# Minibinder variants against a YbhB/YbcL family protein

The target was a YbhB/YbcL family Raf kinase inhibitor-like protein.

Target sequence: MKIKSAFEHKGQIPSEYTCDGQDKIPALEISEVPAEAKSLALIMDDPDAPMRTWDHWIQWNIPPNTKKIDKDIGTPGKNSWGRTGYGGPCPPSGTHRYYFKLYALDTMLDLPAGSDKKALESAMKGHILKEAVLMGKYQRTS

Starting binder: QNYLNASKEDRRMLRFYEEEMEEDKEKFKKAGGDKELKEEIMADYEWFLFQYEHLLKKIERQQ

Backbone model:
Amino acid sequence: MKIKSAFEHKGQIPSEYTCDGQDKIPALEISEVPAEAKSLALIMDDPDAPMRTWDHWIQWNIPPNTKKIDKDIGTPGKNSWGRTGYGGPCPPSGTHRYYFKLYALDTMLDLPAGSDKKALESAMKGHILKEAVLMGKYQRTS
Amino acid sequence: QNYLNASKEDRRMLRFYEEEMEEDKEKFKKAGGDKELKEEIMADYEWFLFQYEHLLKKIERQQ
Repeated sequence: MKIKSAFEHKGQIPSEYTCDGQDKIPALEISEVPAEAKSLALIMDDPDAPMRTWDHWIQWNIPPNTKKIDKDIGTPGKNSWGRTGYGGPCPPSGTHRYYFKLYALDTMLDLPAGSDKKALESAMKGHILKEAVLMGKYQRTS
Repeated sequence: QNYLNASKEDRRMLRFYEEEMEEDKEKFKKAGGDKELKEEIMADYEWFLFQYEHLLKKIERQQ
């Protein structure tokens, strides 16, 4: 299973996808999903934020035949801002790593919209068929 | 400024950042002599302050 986007793995995230630009959603190109997958889940997070990992984008119950994720296609989860949807990189200082984690699951999840990452991770436990990761870096220029 | 044209969501986000900053002030008071923890709390506070000021600037540009 593979994830591609407008940046290479371990490459720089273009500023248009960040708080220094328009905060656009970086479209994710999905391929090689296991045939037995019943759903996909997506977690985007930043482990380099102070005190905690900062969750940027969460969704689940994405159709397993999805080729492109450029919006909330599945059930939206609550990010660390306390809202659903994408929040782009906005590190106050230094270079941060942003992990786009895709999970192929053997089931649909019975998890309410607006549930957080901890709830999603608990619900996925024992159901993960395959995992793929795309990491991008971002450092603010101002 | 009173943020006269701020959306309901923008006002919610401003309160969220303010509450997180207040929580960090309390954590800082309780950290005692733990220098490393105090540094982490200050970084967290500066993170929320930056987000707060960034949102204020966006709101002001929309006025």

All structures and binding effects here are computational predictions, with no experimental measurements behind them.

Variant 1. Q51->H replaced a glutamine in the binder's second helix that lay against target C90 and hydrogen-bonded to its backbone. The result was likely a better binder than the start and became the current lead. Histidine still touched C90 without the hydrogen bond, while binder E40 gained one to the backbone of target M51. Other contacts were lost, leaving no clear explanation.

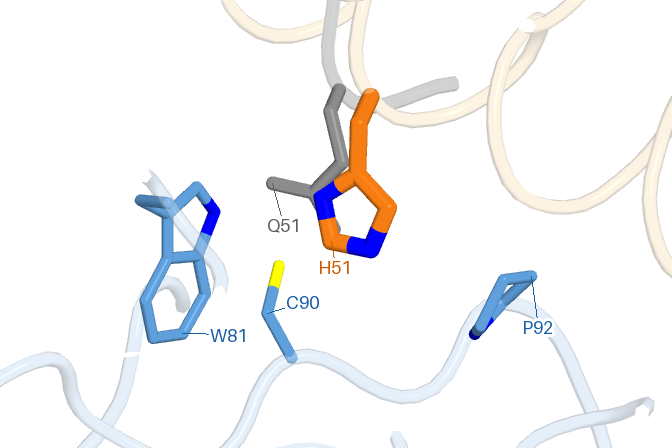
Q51->H with target W81, C90 and P92, showing the old side chain in gray, the new in orange and target residues in blue. Here and below, any dashes link polar atoms that lie close in one sampled model; the text goes by what most predictions agree on, which may be fewer bonds.

Variant 2. E9->D/F48->L changed a first-helix glutamate paired with target R83 and a second-helix ring resting on target R52 and W54. The pair was predicted to weaken binding greatly. No reliable complex emerged, so neither replacement could be singled out.

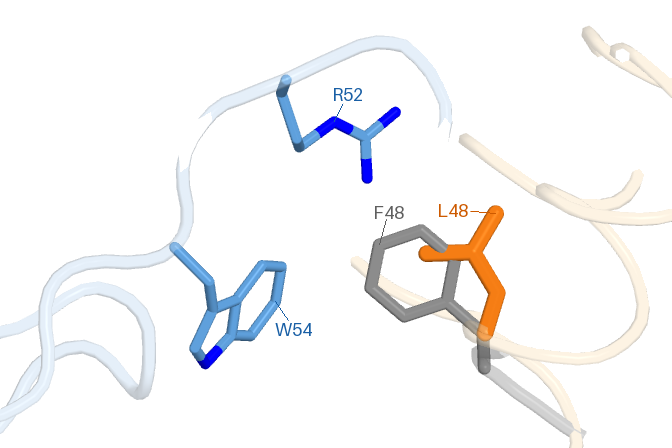
F48->L with target R52 and W54.

Variant 3. D44->S/H54->R altered the second helix, where the aspartate touched target P50 and M51 and formed a salt bridge with R52, and the histidine grazed target C19. Predicted affinity was higher, and both were carried forward. Serine kept the P50 contact, and binder E20 took over the bridge to R52. Arginine lay against target C19 and C90 and hydrogen-bonded to the C19 backbone. Its reach may have helped, despite the like charge of target R140 nearby.

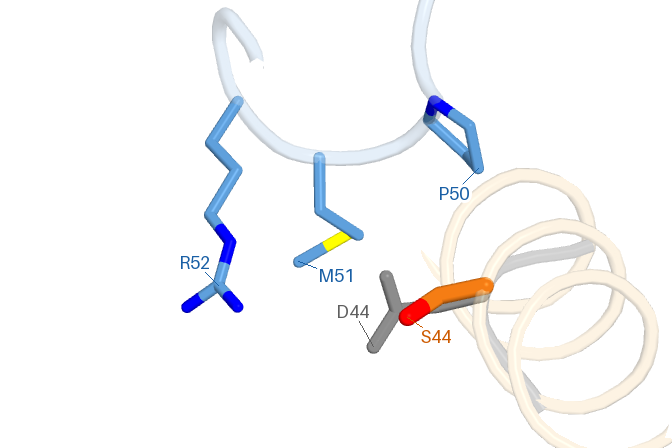
D44->S with target P50, M51 and R52.

Variant 4. F16->Y/E20->K replaced a first-helix ring on target W54 and the glutamate bridging to target R52. With both in place, modelled binding fell steeply. Tyrosine hydrogen-bonded to the backbone of target S80, while lysine found no lasting partner. Reversing the charge beside R52 plausibly hurt, though it was not tested alone.

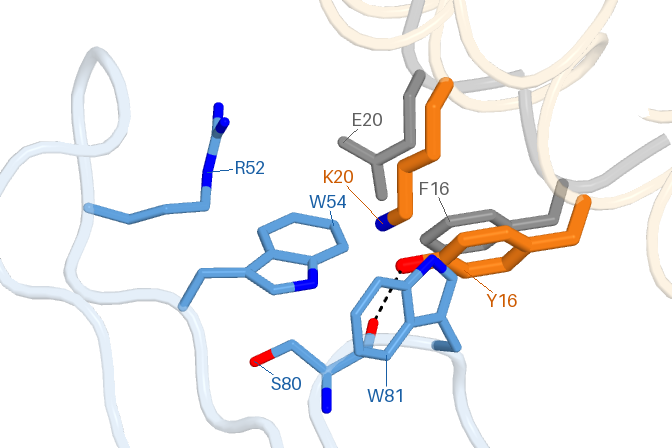
F16->Y/E20->K with target R52, W54, S80 and W81.

Variant 5. M13->E replaced a first-helix methionine lying against target W81. The computed verdict was an equivalent binder, and the lead stood. The glutamate formed a salt bridge with target R83 while binder E9 lost its own, apparently trading one ion pair for another.

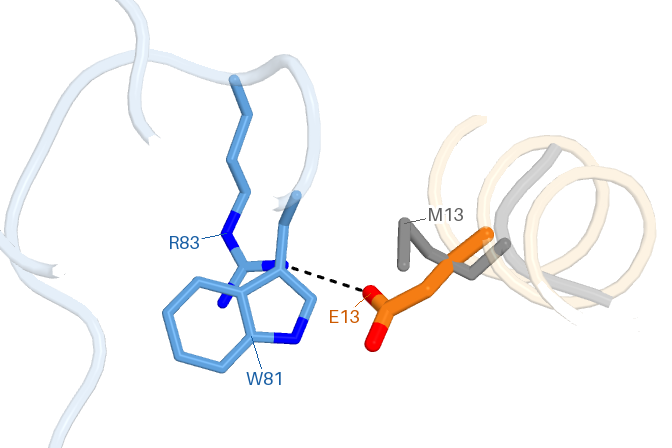
M13->E with target W81 and R83.

Variant 6. W47->F shrank a second-helix residue that touched target A49, P50, W54, P92 and H96. Its predicted effect on binding was strongly unfavorable. Phenylalanine no longer reached A49 or H96, suggesting that, with these binder neighbours, the smaller ring left the site underfilled.

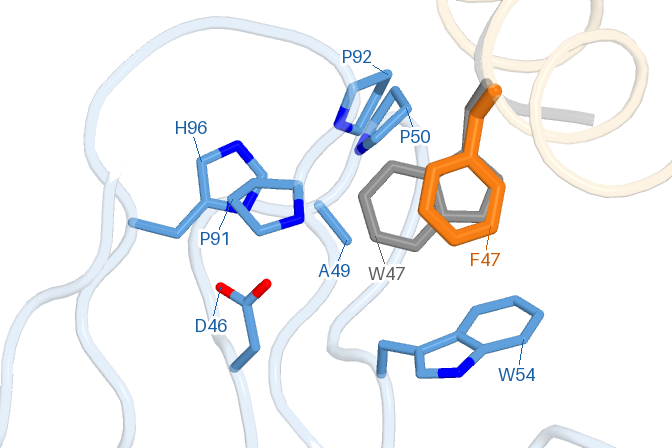
W47->F with target A49, P50, W54, P92 and H96 among the residues drawn.

Variant 7. E9->K/I41->F/R54->E changed the binder's partners for target R83, M51 and the C19/C90 pair, respectively. This was likely a far poorer binder than the current lead. No dependable binding arrangement was found. Charge repulsion at R83, crowding at M51 and loss of the C19 hydrogen bond were all possible causes.

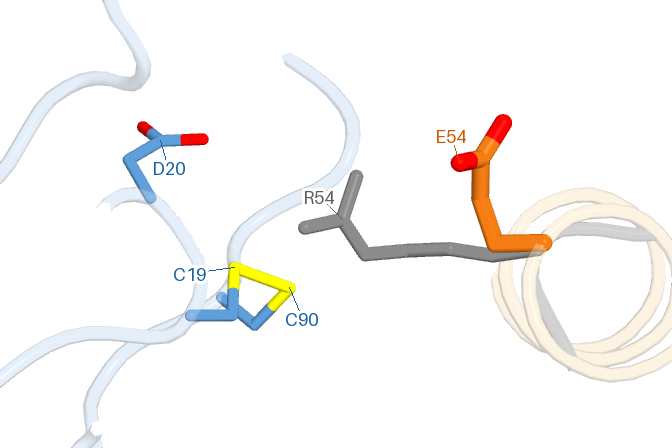
R54->E, overlaid on the earlier design's pose, with target C19, D20 and C90.

Variant 8. E9->D/E40->W replaced the glutamate paired with target R83 and another that touched target M51 and hydrogen-bonded to its backbone. Together they were predicted to weaken binding sharply. Aspartate kept the salt bridge, while tryptophan lay on target P50 and M51 without the hydrogen bond, and binder L37 left M51. The added bulk may have been a poor trade, but its effect was not isolated.

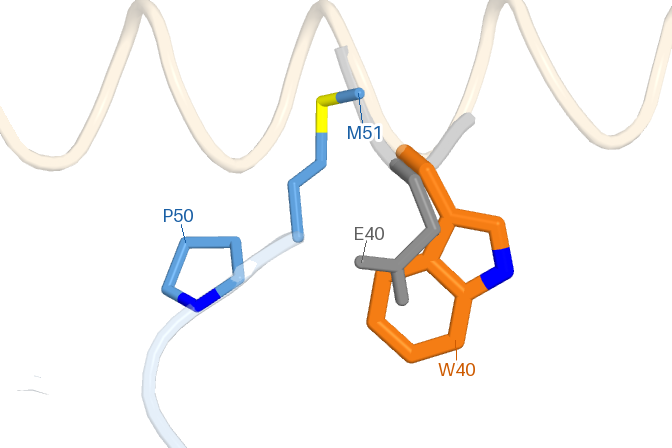
E40->W with target P50 and M51.

Variant 9. F16->V removed the first-helix ring that rested on target W54. Once valine was in the sequence, expected affinity was lower. It made no persistent target contact, probably being too short to reach W54 with nothing else compensating.

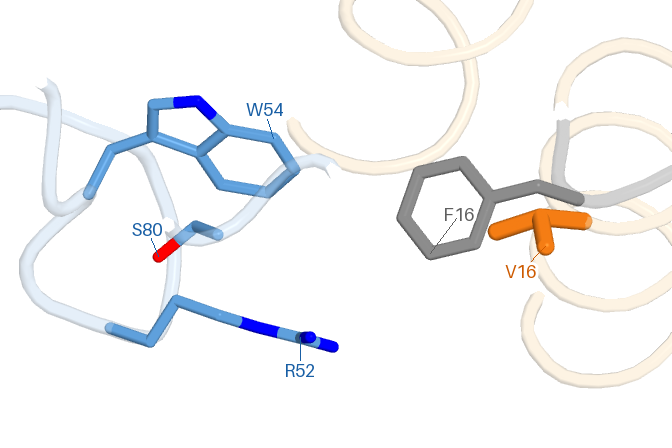
F16->V with target R52, W54 and S80.

Variant 10. Y17->L/I41->V/W47->F replaced a tyrosine hydrogen-bonded to target W81, an isoleucine on target M51, and the tryptophan spanning target A49, P50, W54, P92 and H96. Modelled binding rose, making this the current lead. Leucine only brushed W81, valine kept M51, and phenylalanine touched P50, W54, P92 and now W81. Binder F16 and H51 also met W81. Since W47->F alone had fared badly, repacking around W81 may have made the smaller ring suitable.

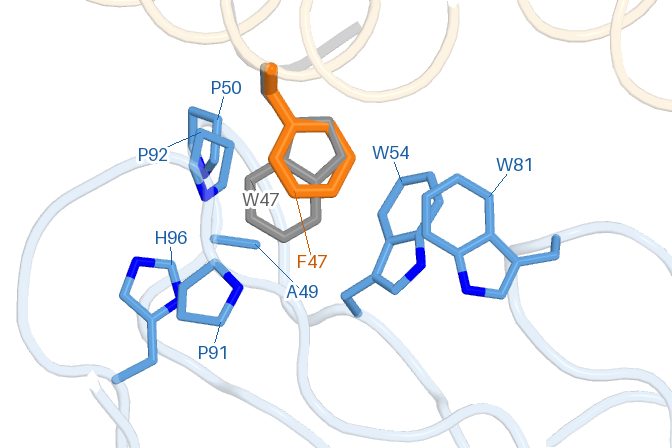
W47->F with target A49, P50, W54, W81, P91, P92 and H96.

Variant 11. F16->V/F48->H replaced two rings on target W54, the first of which also touched target W81. The computed verdict was an improved binder, and both were kept. Valine held W81, histidine held W54, and binder L17 now reached W54, perhaps supplying the cover that F16->V alone had lacked. Binder E9 and M13 lay against target R83, although E9 lost its salt bridge.

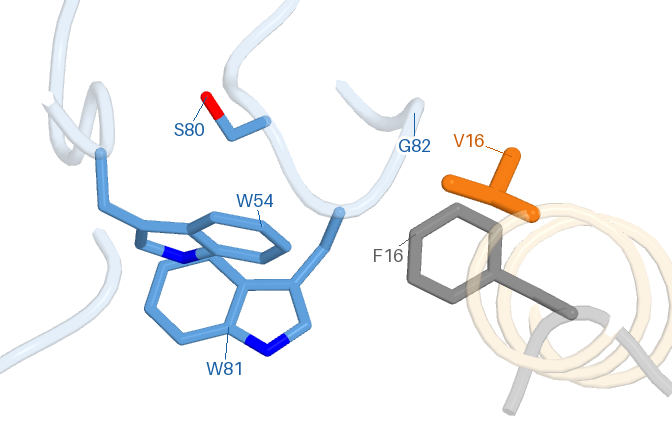
F16->V with target W54, S80, W81 and G82.

Variant 12. E20->Q/S44->I changed the glutamate bridging to target R52 and the serine against target P50 and M51. The predicted effect was highly unfavorable. The binder had no convincing placement on the target. Losing the charge or crowding that loop with a branched side chain could each have contributed.

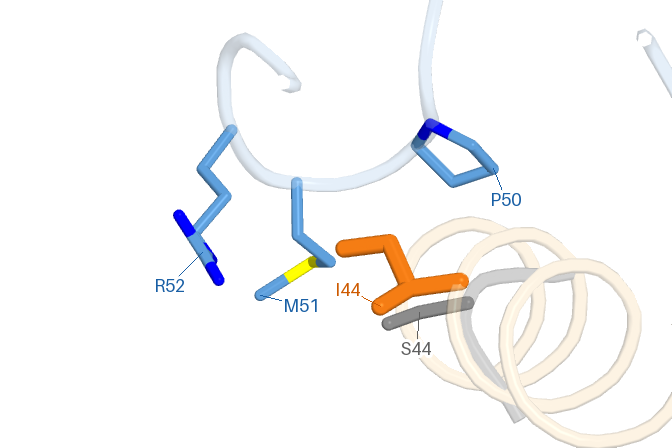
S44->I, overlaid on the earlier design's pose, with target P50, M51 and R52.

Variant 13. M13->E replaced a methionine that by now touched both target W81 and R83. This was likely a poorer binder than the current lead. Glutamate kept both contacts and added a salt bridge to R83, while binder S44 lost target P50. The contacts did not clearly explain the drop, though a charge may have suited W81 less well in this arrangement.

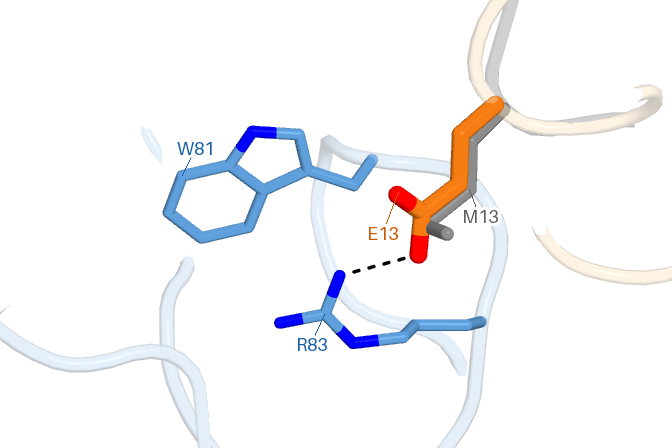
M13->E with target W81 and R83.

Variant 14. R12->N/E39->A replaced a first-helix arginine that skimmed target G82 and a second-helix glutamate with no regular target contact. The pair had essentially no predicted effect on binding and was not kept. Asparagine hydrogen-bonded to the G82 backbone and alanine made no steady contact, suggesting that both positions were peripheral.

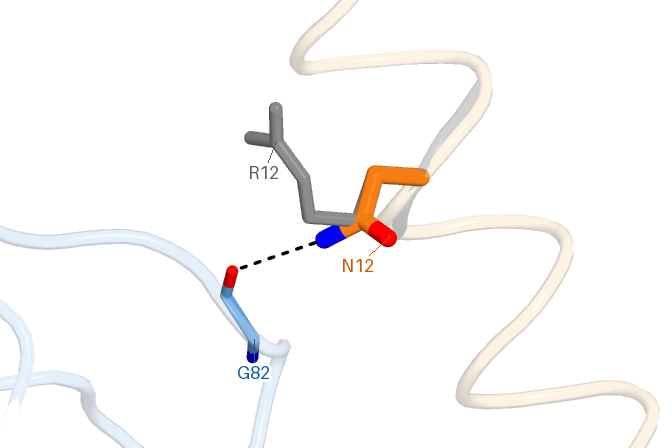
R12->N with target G82.

Variant 15. K27->M/F47->W changed a first-helix lysine just touching target M51 and the ring on target A49, P50, W54 and P92. Expected affinity was lower. Methionine settled against M51 and tryptophan added target P91 and H96, but binder V16 lost target W81. The larger ring may have disturbed the repacked interface, although K27->M could also have been responsible.

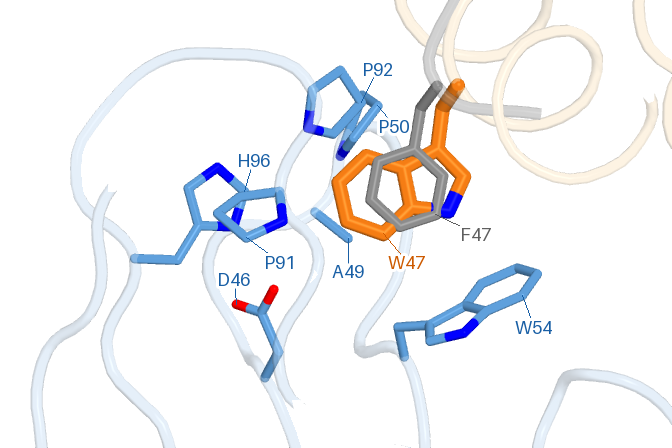
F47->W with target A49, P50, W54, P91, P92 and H96 among the residues drawn.

Variant 16. R12->Q/L17->F/S44->G replaced binder residues that respectively skimmed target G82, lay on W54, and touched P50 and M51. With these in place, modelled binding fell markedly. Glutamine still grazed G82, phenylalanine touched W54 and target W81, and glycine nearly lost P50 and M51. Glycine may also have loosened the helix, but the effects could not be separated.

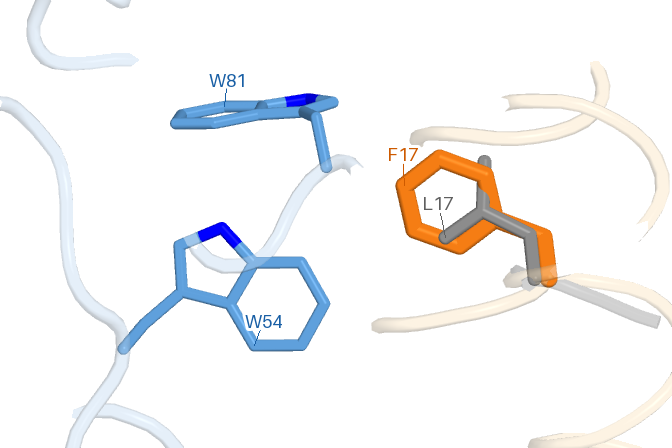
L17->F with target W54 and W81.

The best design overall was variant 11, carrying F16->V/Y17->L/I41->V/D44->S/W47->F/F48->H/Q51->H/H54->R. It was predicted to bind far better than the start, with a confidently modelled interface.

Final binder: QNYLNASKEDRRMLRVLEEEMEEDKEKFKKAGGDKELKEEVMASYEFHLFHYERLLKKIERQQ

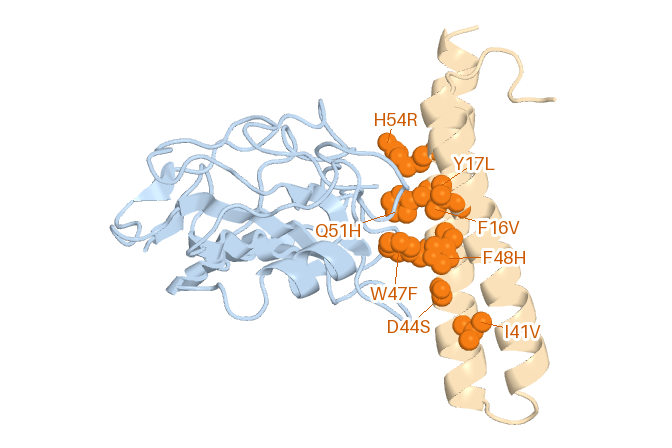
The whole final complex, with the target in pale blue, the binder in pale orange and side chains differing from the start as orange spheres.

The predictions favored nonpolar and ring side chains fitted together around target W54 and W81: binder M13, V16, L17, F47, H48 and H51. Binder F47 also covered target A49, P50 and P92, and F50 met target C90, P92 and R140. Suitable size depended on the neighbours, since V16 and F47 each fared worse alone yet belonged to improved combinations.

Along target P50 and M51, the preferred design used compact side chains at binder positions 41, 43 and 44, beside E40. It also kept an acid at position 20 for target R52 and an arginine at 54 reaching the backbone of target C19, though these preferences came from combined replacements.

The predictions argued against combinations that removed either of those charges, added bulk at binder positions 40, 41 or 44, or put glycine at 44. An extra polar contact was not enough by itself: neither a salt bridge from position 13 nor a hydrogen bond from position 12 came with better predicted binding.